Side-chain swaps in an antibody Fv against a DUF4304 protein

The target is a DUF4304 domain-containing protein from Bacteroidota, and the sequence used here may cover just one domain of it.

Target sequence: MTNQEFKEELDRLLKPHGFKKKGNKWTAETEELEKVIYLQKSDYSNRYYLNYGYNFKDLDYKEVSMHIWNRLGSKKRKERKLIFDTLDLTNSMDKTVRNRNTEYFVNDLLLPVINSINTKTDIVKHLESRSHLNNVFLPVKKHLNLENAENTNYNTTYKQYGLRALCKGLCNFMKSAKSF

Starting Fv: VH: DVQLQESGPSLVKPSQTLSLTCSVTGDSIGTGFWSWIRKFPGNRLEYMGYVLYTGITSYNPSLKSRISITRDTSKNQYYLDLNSVTTEDTATYYCANYSFDYWGQGTLVTVSA VL: DIVLTQSPATLSVTPGNSVSLSCRASQSINKVLHWYQQKSHESPRLLIKAADTLESGIPSRFSGSGSGTDFTLSINSVETEDFGMYFCQQSYSSLRTFGGGTKLEIK

This is the structural model for those sequences.
Amino acid sequence: MTNQEFKEELDRLLKPHGFKKKGNKWTAETEELEKVIYLQKSDYSNRYYLNYGYNFKDLDYKEVSMHIWNRLGSKKRKERKLIFDTLDLTNSMDKTVRNRNTEYFVNDLLLPVINSINTKTDIVKHLESRSHLNNVFLPVKKHLNLENAENTNYNTTYKQYGLRALCKGLCNFMKSAKSF
Amino acid sequence: DVQLQESGPSLVKPSQTLSLTCSVTGDSIGTGFWSWIRKFPGNRLEYMGYVLYTGITSYNPSLKSRISITRDTSKNQYYLDLNSVTTEDTATYYCANYSFDYWGQGTLVTVSA
Amino acid sequence: DIVLTQSPATLSVTPGNSVSLSCRASQSINKVLHWYQQKSHESPRLLIKAADTLESGIPSRFSGSGSGTDFTLSINSVETEDFGMYFCQQSYSSLRTFGGGTKLEIK
């Protein structure tokens, strides 16, 4: 299966949900949000990661490509393997099987989450489900009035820690976005 | 060229388990998504759930305590088990693929004493 | 659960005339709505995908439109083989649901 055929299959699945394709990026809008789905290619192989997130239309914070960022995954071992193997175009997976797997995780894992989030209030509910907010940028926390609840040192933590461990996924995302 | 065929008993007593088989030809169930749908008297359709070739399942929450969908790739068949049936489970049962573009012919199951 | 409400429940038409069938969703489902035909003693047949995409092998007199909550299946110049049940179905949520159906019958 070619990279183009795989991107065409993703576009076929996302378009009915209001997403418009631009390169490896699909966007849809609500009144308050821009929703982003981003197909990130590995720097070293023909493997992909499927990232998704949200930008607030009324927050000018262009230092990041997504104000709220997530990577498609699963707590269930079988689903993690399904996602990983399907996004790995170096393997010998049959094209029909890859299309069926892609349809599964897009329709049943990705889109239910994205379709449930349309407002800032929905984002706050989403963030409340996380065990911590260490990966949420301080300008985003300020925008959502979350900085006063628990930890006021997130900005310092990101600047001081944001070296290798916390920023690896974001740094890879930033590199892939520049290579448009 | 994909064909699905339901089989099983046409009459089941209340409180028993309704068990159906879907036999698939023209495709391998070891590579696909396989669903059950039912149609009640009065033409109401209800999605029941599916099983992936990996064994991952998804069920209608209204049925999740009673339903089991399983597969046997060596026989190219997948199965519906619906426990503790009542007369309200009387319906025509269809097997279908995930996107519902291939359907079996349907089998009527009546639940009555 | 996303409820799909079809109207009318029954639609009587003289062959050659055109009709429109309505499906209304209880919340926005963008364009993730599909249309099926089911004739007596037959399995459902997919007509329209994603609100407006005609399935291969379906006559061009069938068309679909809508987005959000309001959807329409149109049949231009109804033929005798078109009589039967019509269902809408959404795949916007992981819990797929069907409309209650519209019976198209000869006037």

The site is mostly helical. Its main stretch runs from target Val97 to Asn115 and includes Arg100, Asn101, Glu103, Tyr104 and Asp108. Target Lys78, Glu79 and Leu82 add another helical patch, and Pro16, His17 and Gly18 form a loop just after helical Arg12.

Antibody residues are labelled VH or VL, and are numbered sequentially along each chain rather than by an antibody scheme. All structures and outcomes here are computed predictions, with nothing measured at the bench.

In the starting model, VH covers the main helix and reaches target Lys78 and Glu79. VL sits against the target loop and also meets target Asp108 and Asn115. Each design is compared with the parent sequence, meaning the best one up to that point.

1. Predicted binding verdict for VH T54V: improved. In CDR-H2, VH Thr54 only grazes target Lys78 and Leu82, whereas the valine design has a backbone hydrogen bond to Lys78. Valine keeps the branched shape of threonine but trades its hydroxyl for a methyl, so its side chain cannot supply that bond. A small nonpolar group may simply sit better near the target leucine and the hydrocarbon stem of the lysine. The swap is carried forward.

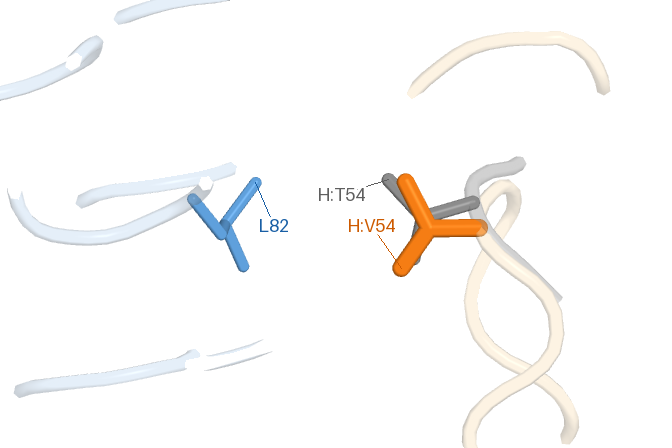
VH T54V beside target Leu82, with the old side chain in gray, the new one in orange and the target in blue. In every panel, a dashed line is a polar contact in that particular model; some don't hold up in repeat predictions, and the text doesn't count them.

2. VL S94R on the target: a probable improvement, by the prediction. VL Ser94 in CDR-L3 has no consistent contact, while the longer arginine just reaches target Asp108 and Pro112. The contact is light, but a positive charge near an aspartate is a plausible source of the gain. The arginine joins the parent sequence.

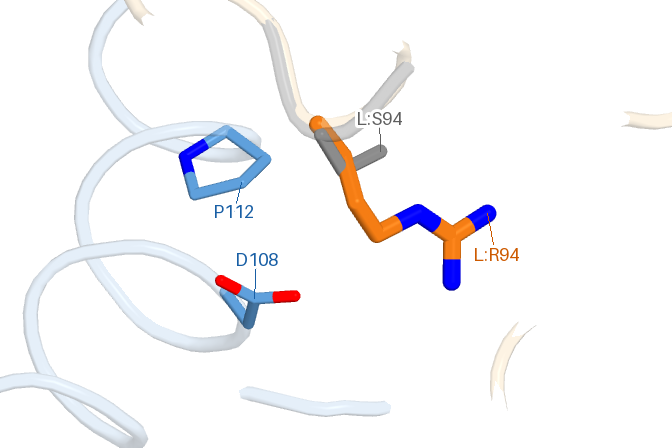
VL S94R with target Asp108 and Pro112.

3. With VL N30D, the Fv is predicted to grip the target worse. VL Asn30 in CDR-L1 rests against target His17 and hydrogen-bonds to its backbone. Aspartate keeps the packing and loses the bond, while elsewhere VH Tyr98 picks up contact with target Tyr104. The missing bond need not be the cause, since the swap also brings a negative charge that may be costly to shield from water against this loop. Asparagine stays.

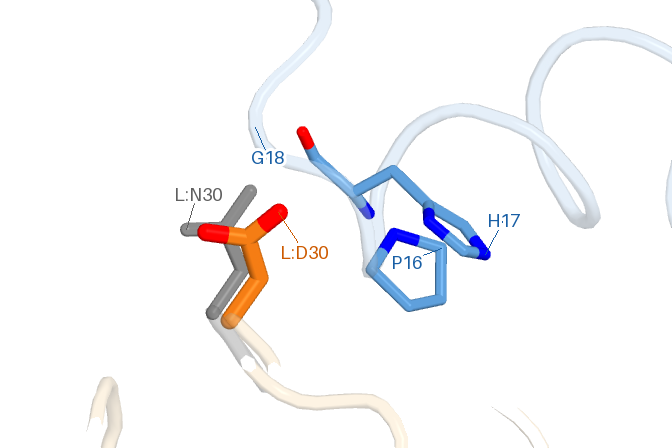
VL N30D next to target Pro16, His17 and Gly18.

4. Computed against the parent sequence, VH V54Q is strongly negative for binding. Both valine and glutamine show the backbone hydrogen bond to target Lys78, so the contacts do not explain the drop. Taken with the threonine result, it suggests that this CDR-H2 position prefers a compact nonpolar side chain to a polar or long, flexible one. Valine is retained.

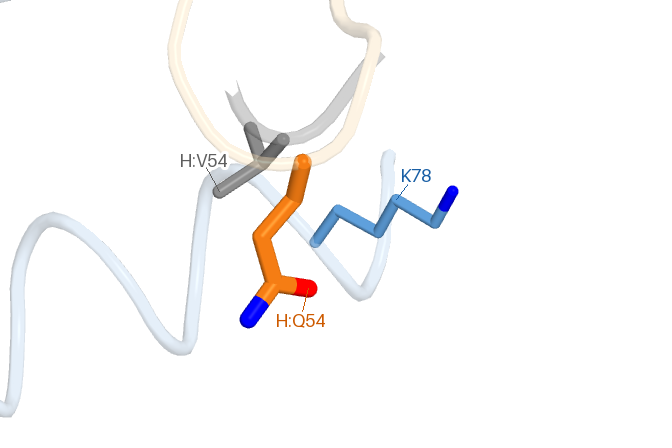
VH V54Q with target Lys78.

5. Summary for VH F33E: a large predicted setback. VH Phe33 in CDR-H1 lies against target Tyr104. The glutamate design cannot be placed reliably on the target, so there are no new contacts to interpret. A reasonable guess is that it suffers both from losing a ring and from bringing an acid toward a helix that already carries target Glu103 and Asp108. The swap is dropped.

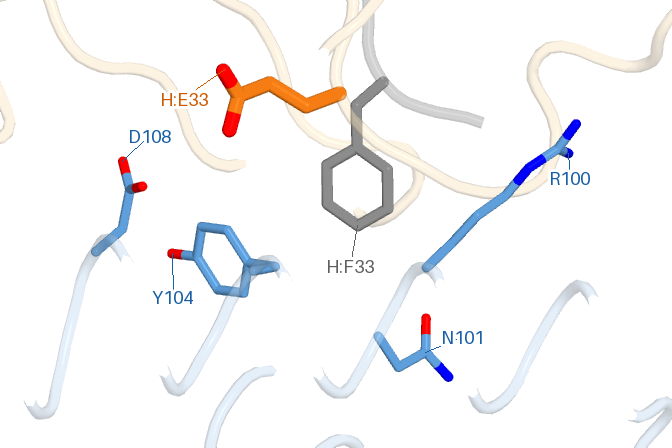
VH F33E laid onto the pose of the parent sequence, with target Arg100, Asn101, Tyr104 and Asp108.

6. Predicted binding verdict for VL K31H: steady. Lysine and histidine at this CDR-L1 position both sit against target Pro16 and make the same backbone-to-backbone hydrogen bond with it. A bond between main-chain atoms can survive a change of side chain, which probably accounts for the tolerance. The parent sequence keeps lysine.

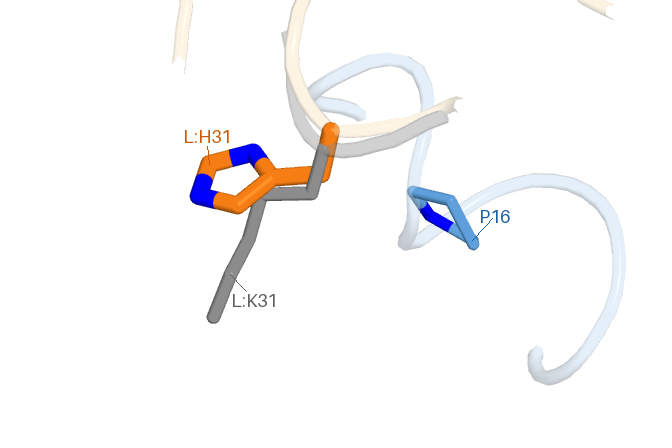
VL K31H beside target Pro16.

7. VH Y98L on the target: a probable wash in the model. In the parent sequence, VH Tyr98 of CDR-H3 leans on target Glu103. Leucine instead brushes target Tyr104 and Asp108. Apparently a smaller hydrophobic residue can occupy this space, and neither the ring nor the hydroxyl is essential in this background. With nothing gained, tyrosine stays.

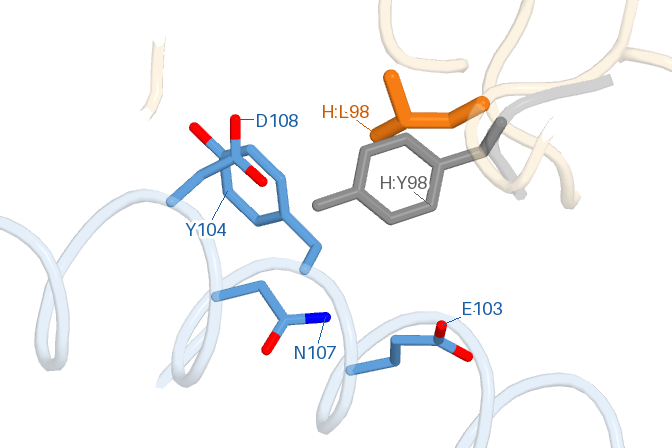
VH Y98L among target Glu103, Tyr104, Asn107 and Asp108.

8. With VH G32Y, the Fv is expected to hold the target about as well as before. VH Gly32 in CDR-H1 hardly meets target Arg100, whereas tyrosine packs against it, and VH Tyr98 adds contact with target Tyr104. More contact does not yield a better design here, perhaps because giving up the backbone freedom of glycine offsets it. The swap is not kept.

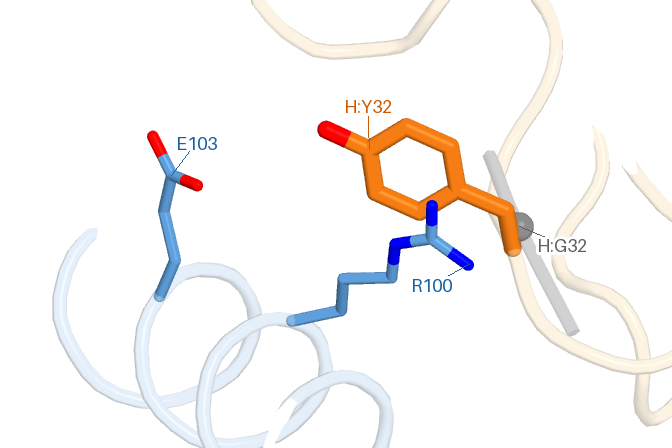
VH G32Y with target Arg100 and Glu103.

9. Computed against the parent sequence, VH I29V is positive for binding. Neither residue at this CDR-H1 position has a lasting contact with the target. The changes appear elsewhere, as VH Phe33 gains packing against target Asn101 and VH Tyr98 against target Tyr104. The effect is presumably indirect, with the loss of one carbon letting the loop and its neighbours settle differently on the helix. Valine is carried forward.

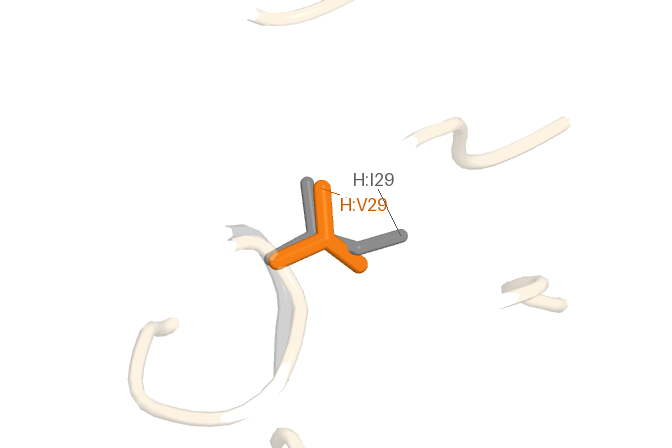
VH I29V, with no target residue near enough to draw.

10. Summary for VH F33H: a predicted improvement. By now VH Phe33 contacts target Arg100, Asn101 and Tyr104. Histidine stays against Arg100, gives up the Tyr104 contact and forms a hydrogen bond to Asn101. It remains a flat ring but adds nitrogens that can donate or accept hydrogen bonds, which likely suits this polar part of the helix without the negative charge of glutamate. Histidine enters the parent sequence.

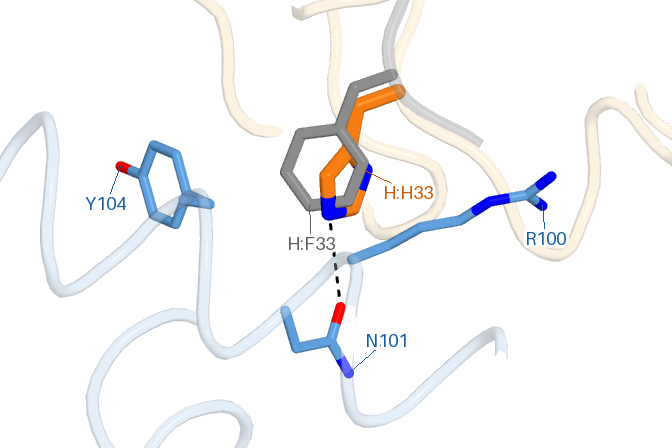
VH F33H with target Arg100, Asn101 and Tyr104.

11. Predicted binding verdict for VL N30S: steady. Serine still touches target His17 but lacks the hydrogen bond that asparagine makes to its backbone. Separately, VH Val54 gains contact with target Leu82. The bond therefore looks dispensable, which points toward charge as the trouble with aspartate in design 3, although the parent sequence has changed since then. Asparagine remains.

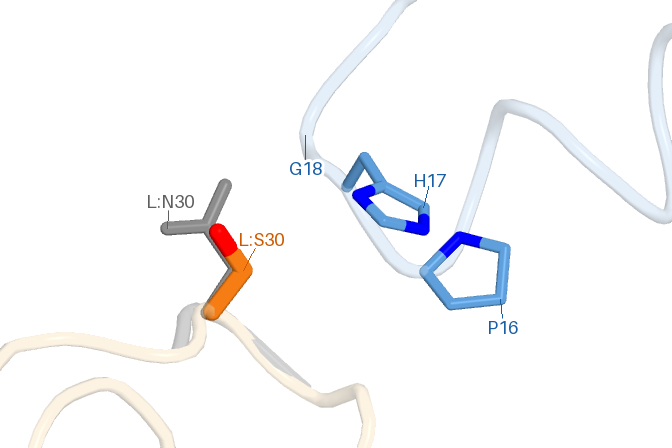
VL N30S beside target Pro16, His17 and Gly18.

12. VL N30R on the target: a probable wash, as modelled. Arginine also keeps the packing against target His17 and loses the bond to its backbone. It comes close to the like charge of target Lys35, with no evident net penalty. This position seems to accept both small and large side chains, and only the acidic one fares worse. The parent sequence is unchanged.

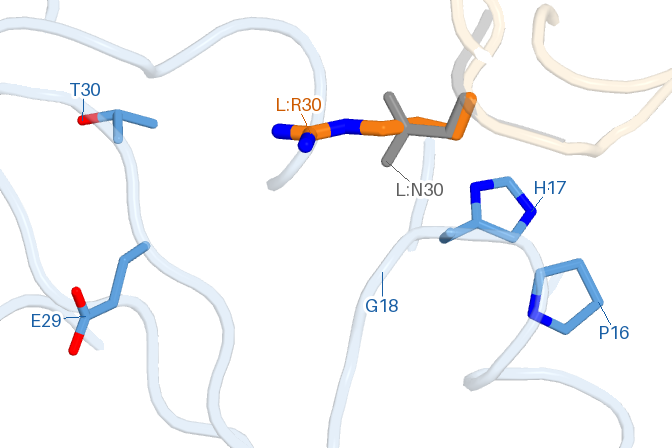
VL N30R with target Pro16, His17, Gly18, Glu29 and Thr30.

13. With VH Y98W, the Fv is predicted to grip the target far worse. In the current parent sequence, VH Tyr98 fits against target Glu103, Tyr104 and Asp108, and hydrogen-bonds to Asp108. Tryptophan keeps that packing and adds target Asn107, but loses the bond. That loss may matter, although leucine is tolerated in design 7, where the tyrosine it replaces shows no such bond. The bulkier double ring may also fit poorly against the helix. Tyrosine stays.

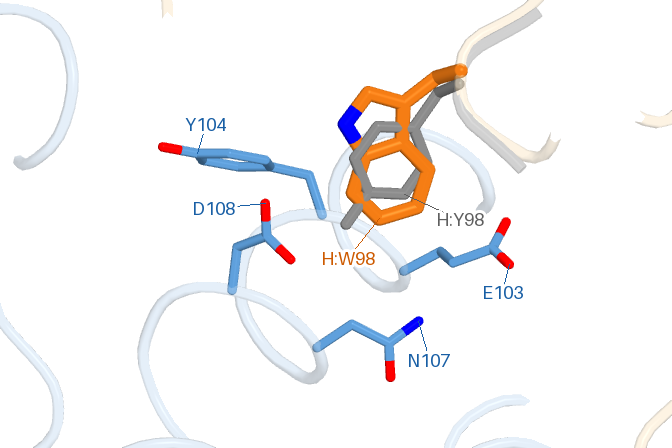
VH Y98W among target Glu103, Tyr104, Asn107 and Asp108.

14. Computed against the parent sequence, VH L52A is negative for binding. Both residues at this CDR-H2 position touch target Tyr104, but the neighbours rearrange. VH Tyr53 loses its hydrogen bond and packing with target Asn101 and meets target Leu82. VH His33 gains contact with target Tyr104, and VH Val54 with target Lys78. The bulk of leucine probably helps keep VH Tyr53 in position, and the new contacts do not appear to compensate. Leucine is retained.

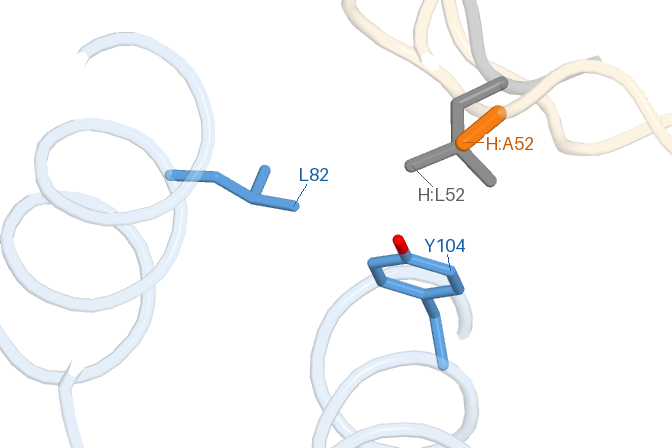
VH L52A with target Leu82 and Tyr104.

The best overall is design 10, which carries VH I29V/F33H/T54V and VL S94R. It is predicted to bind far better than the starting Fv, and its interface is modelled with confidence.

Final Fv: VH: DVQLQESGPSLVKPSQTLSLTCSVTGDSVGTGHWSWIRKFPGNRLEYMGYVLYVGITSYNPSLKSRISITRDTSKNQYYLDLNSVTTEDTATYYCANYSFDYWGQGTLVTVSA VL: DIVLTQSPATLSVTPGNSVSLSCRASQSINKVLHWYQQKSHESPRLLIKAADTLESGIPSRFSGSGSGTDFTLSINSVETEDFGMYFCQQSYSRLRTFGGGTKLEIK

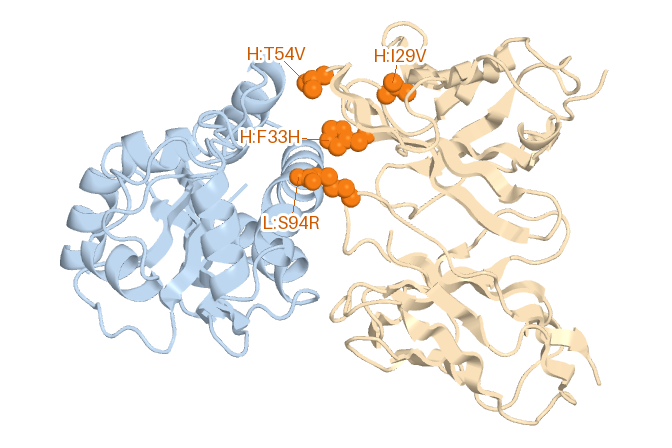
The whole final complex, with the target in pale blue, the Fv in pale orange and the side chains of VH I29V/F33H/T54V and VL S94R as orange spheres.

For this target, the predictions favor a binder that matches the polar groups of the main helix while packing around target Tyr104. Target Asp108 takes hydrogen bonds from VH Tyr50 and VH Tyr98 and a salt bridge from VL Arg96, while VL Arg94 bonds to its backbone and rests on target Pro112. Target Arg100 pairs with acidic VH Asp27, and target Asn101 hydrogen-bonds with the polar rings of VH His33 and VH Tyr53. VH Tyr50, Leu52 and Tyr98 cover target Tyr104. Several of these positions are never varied, so their roles rest on modelled contacts alone.

Around that core, the predictions favor valine at VH 29 and VH 54, though neither is a main contact in the final model. VL 30 and VL 31, on the target's Pro16 and His17 loop, are more forgiving. The swaps to avoid are an acid at VH 33 or VL 30, glutamine at VH 54, tryptophan at VH 98 and trimming VH 52 to alanine.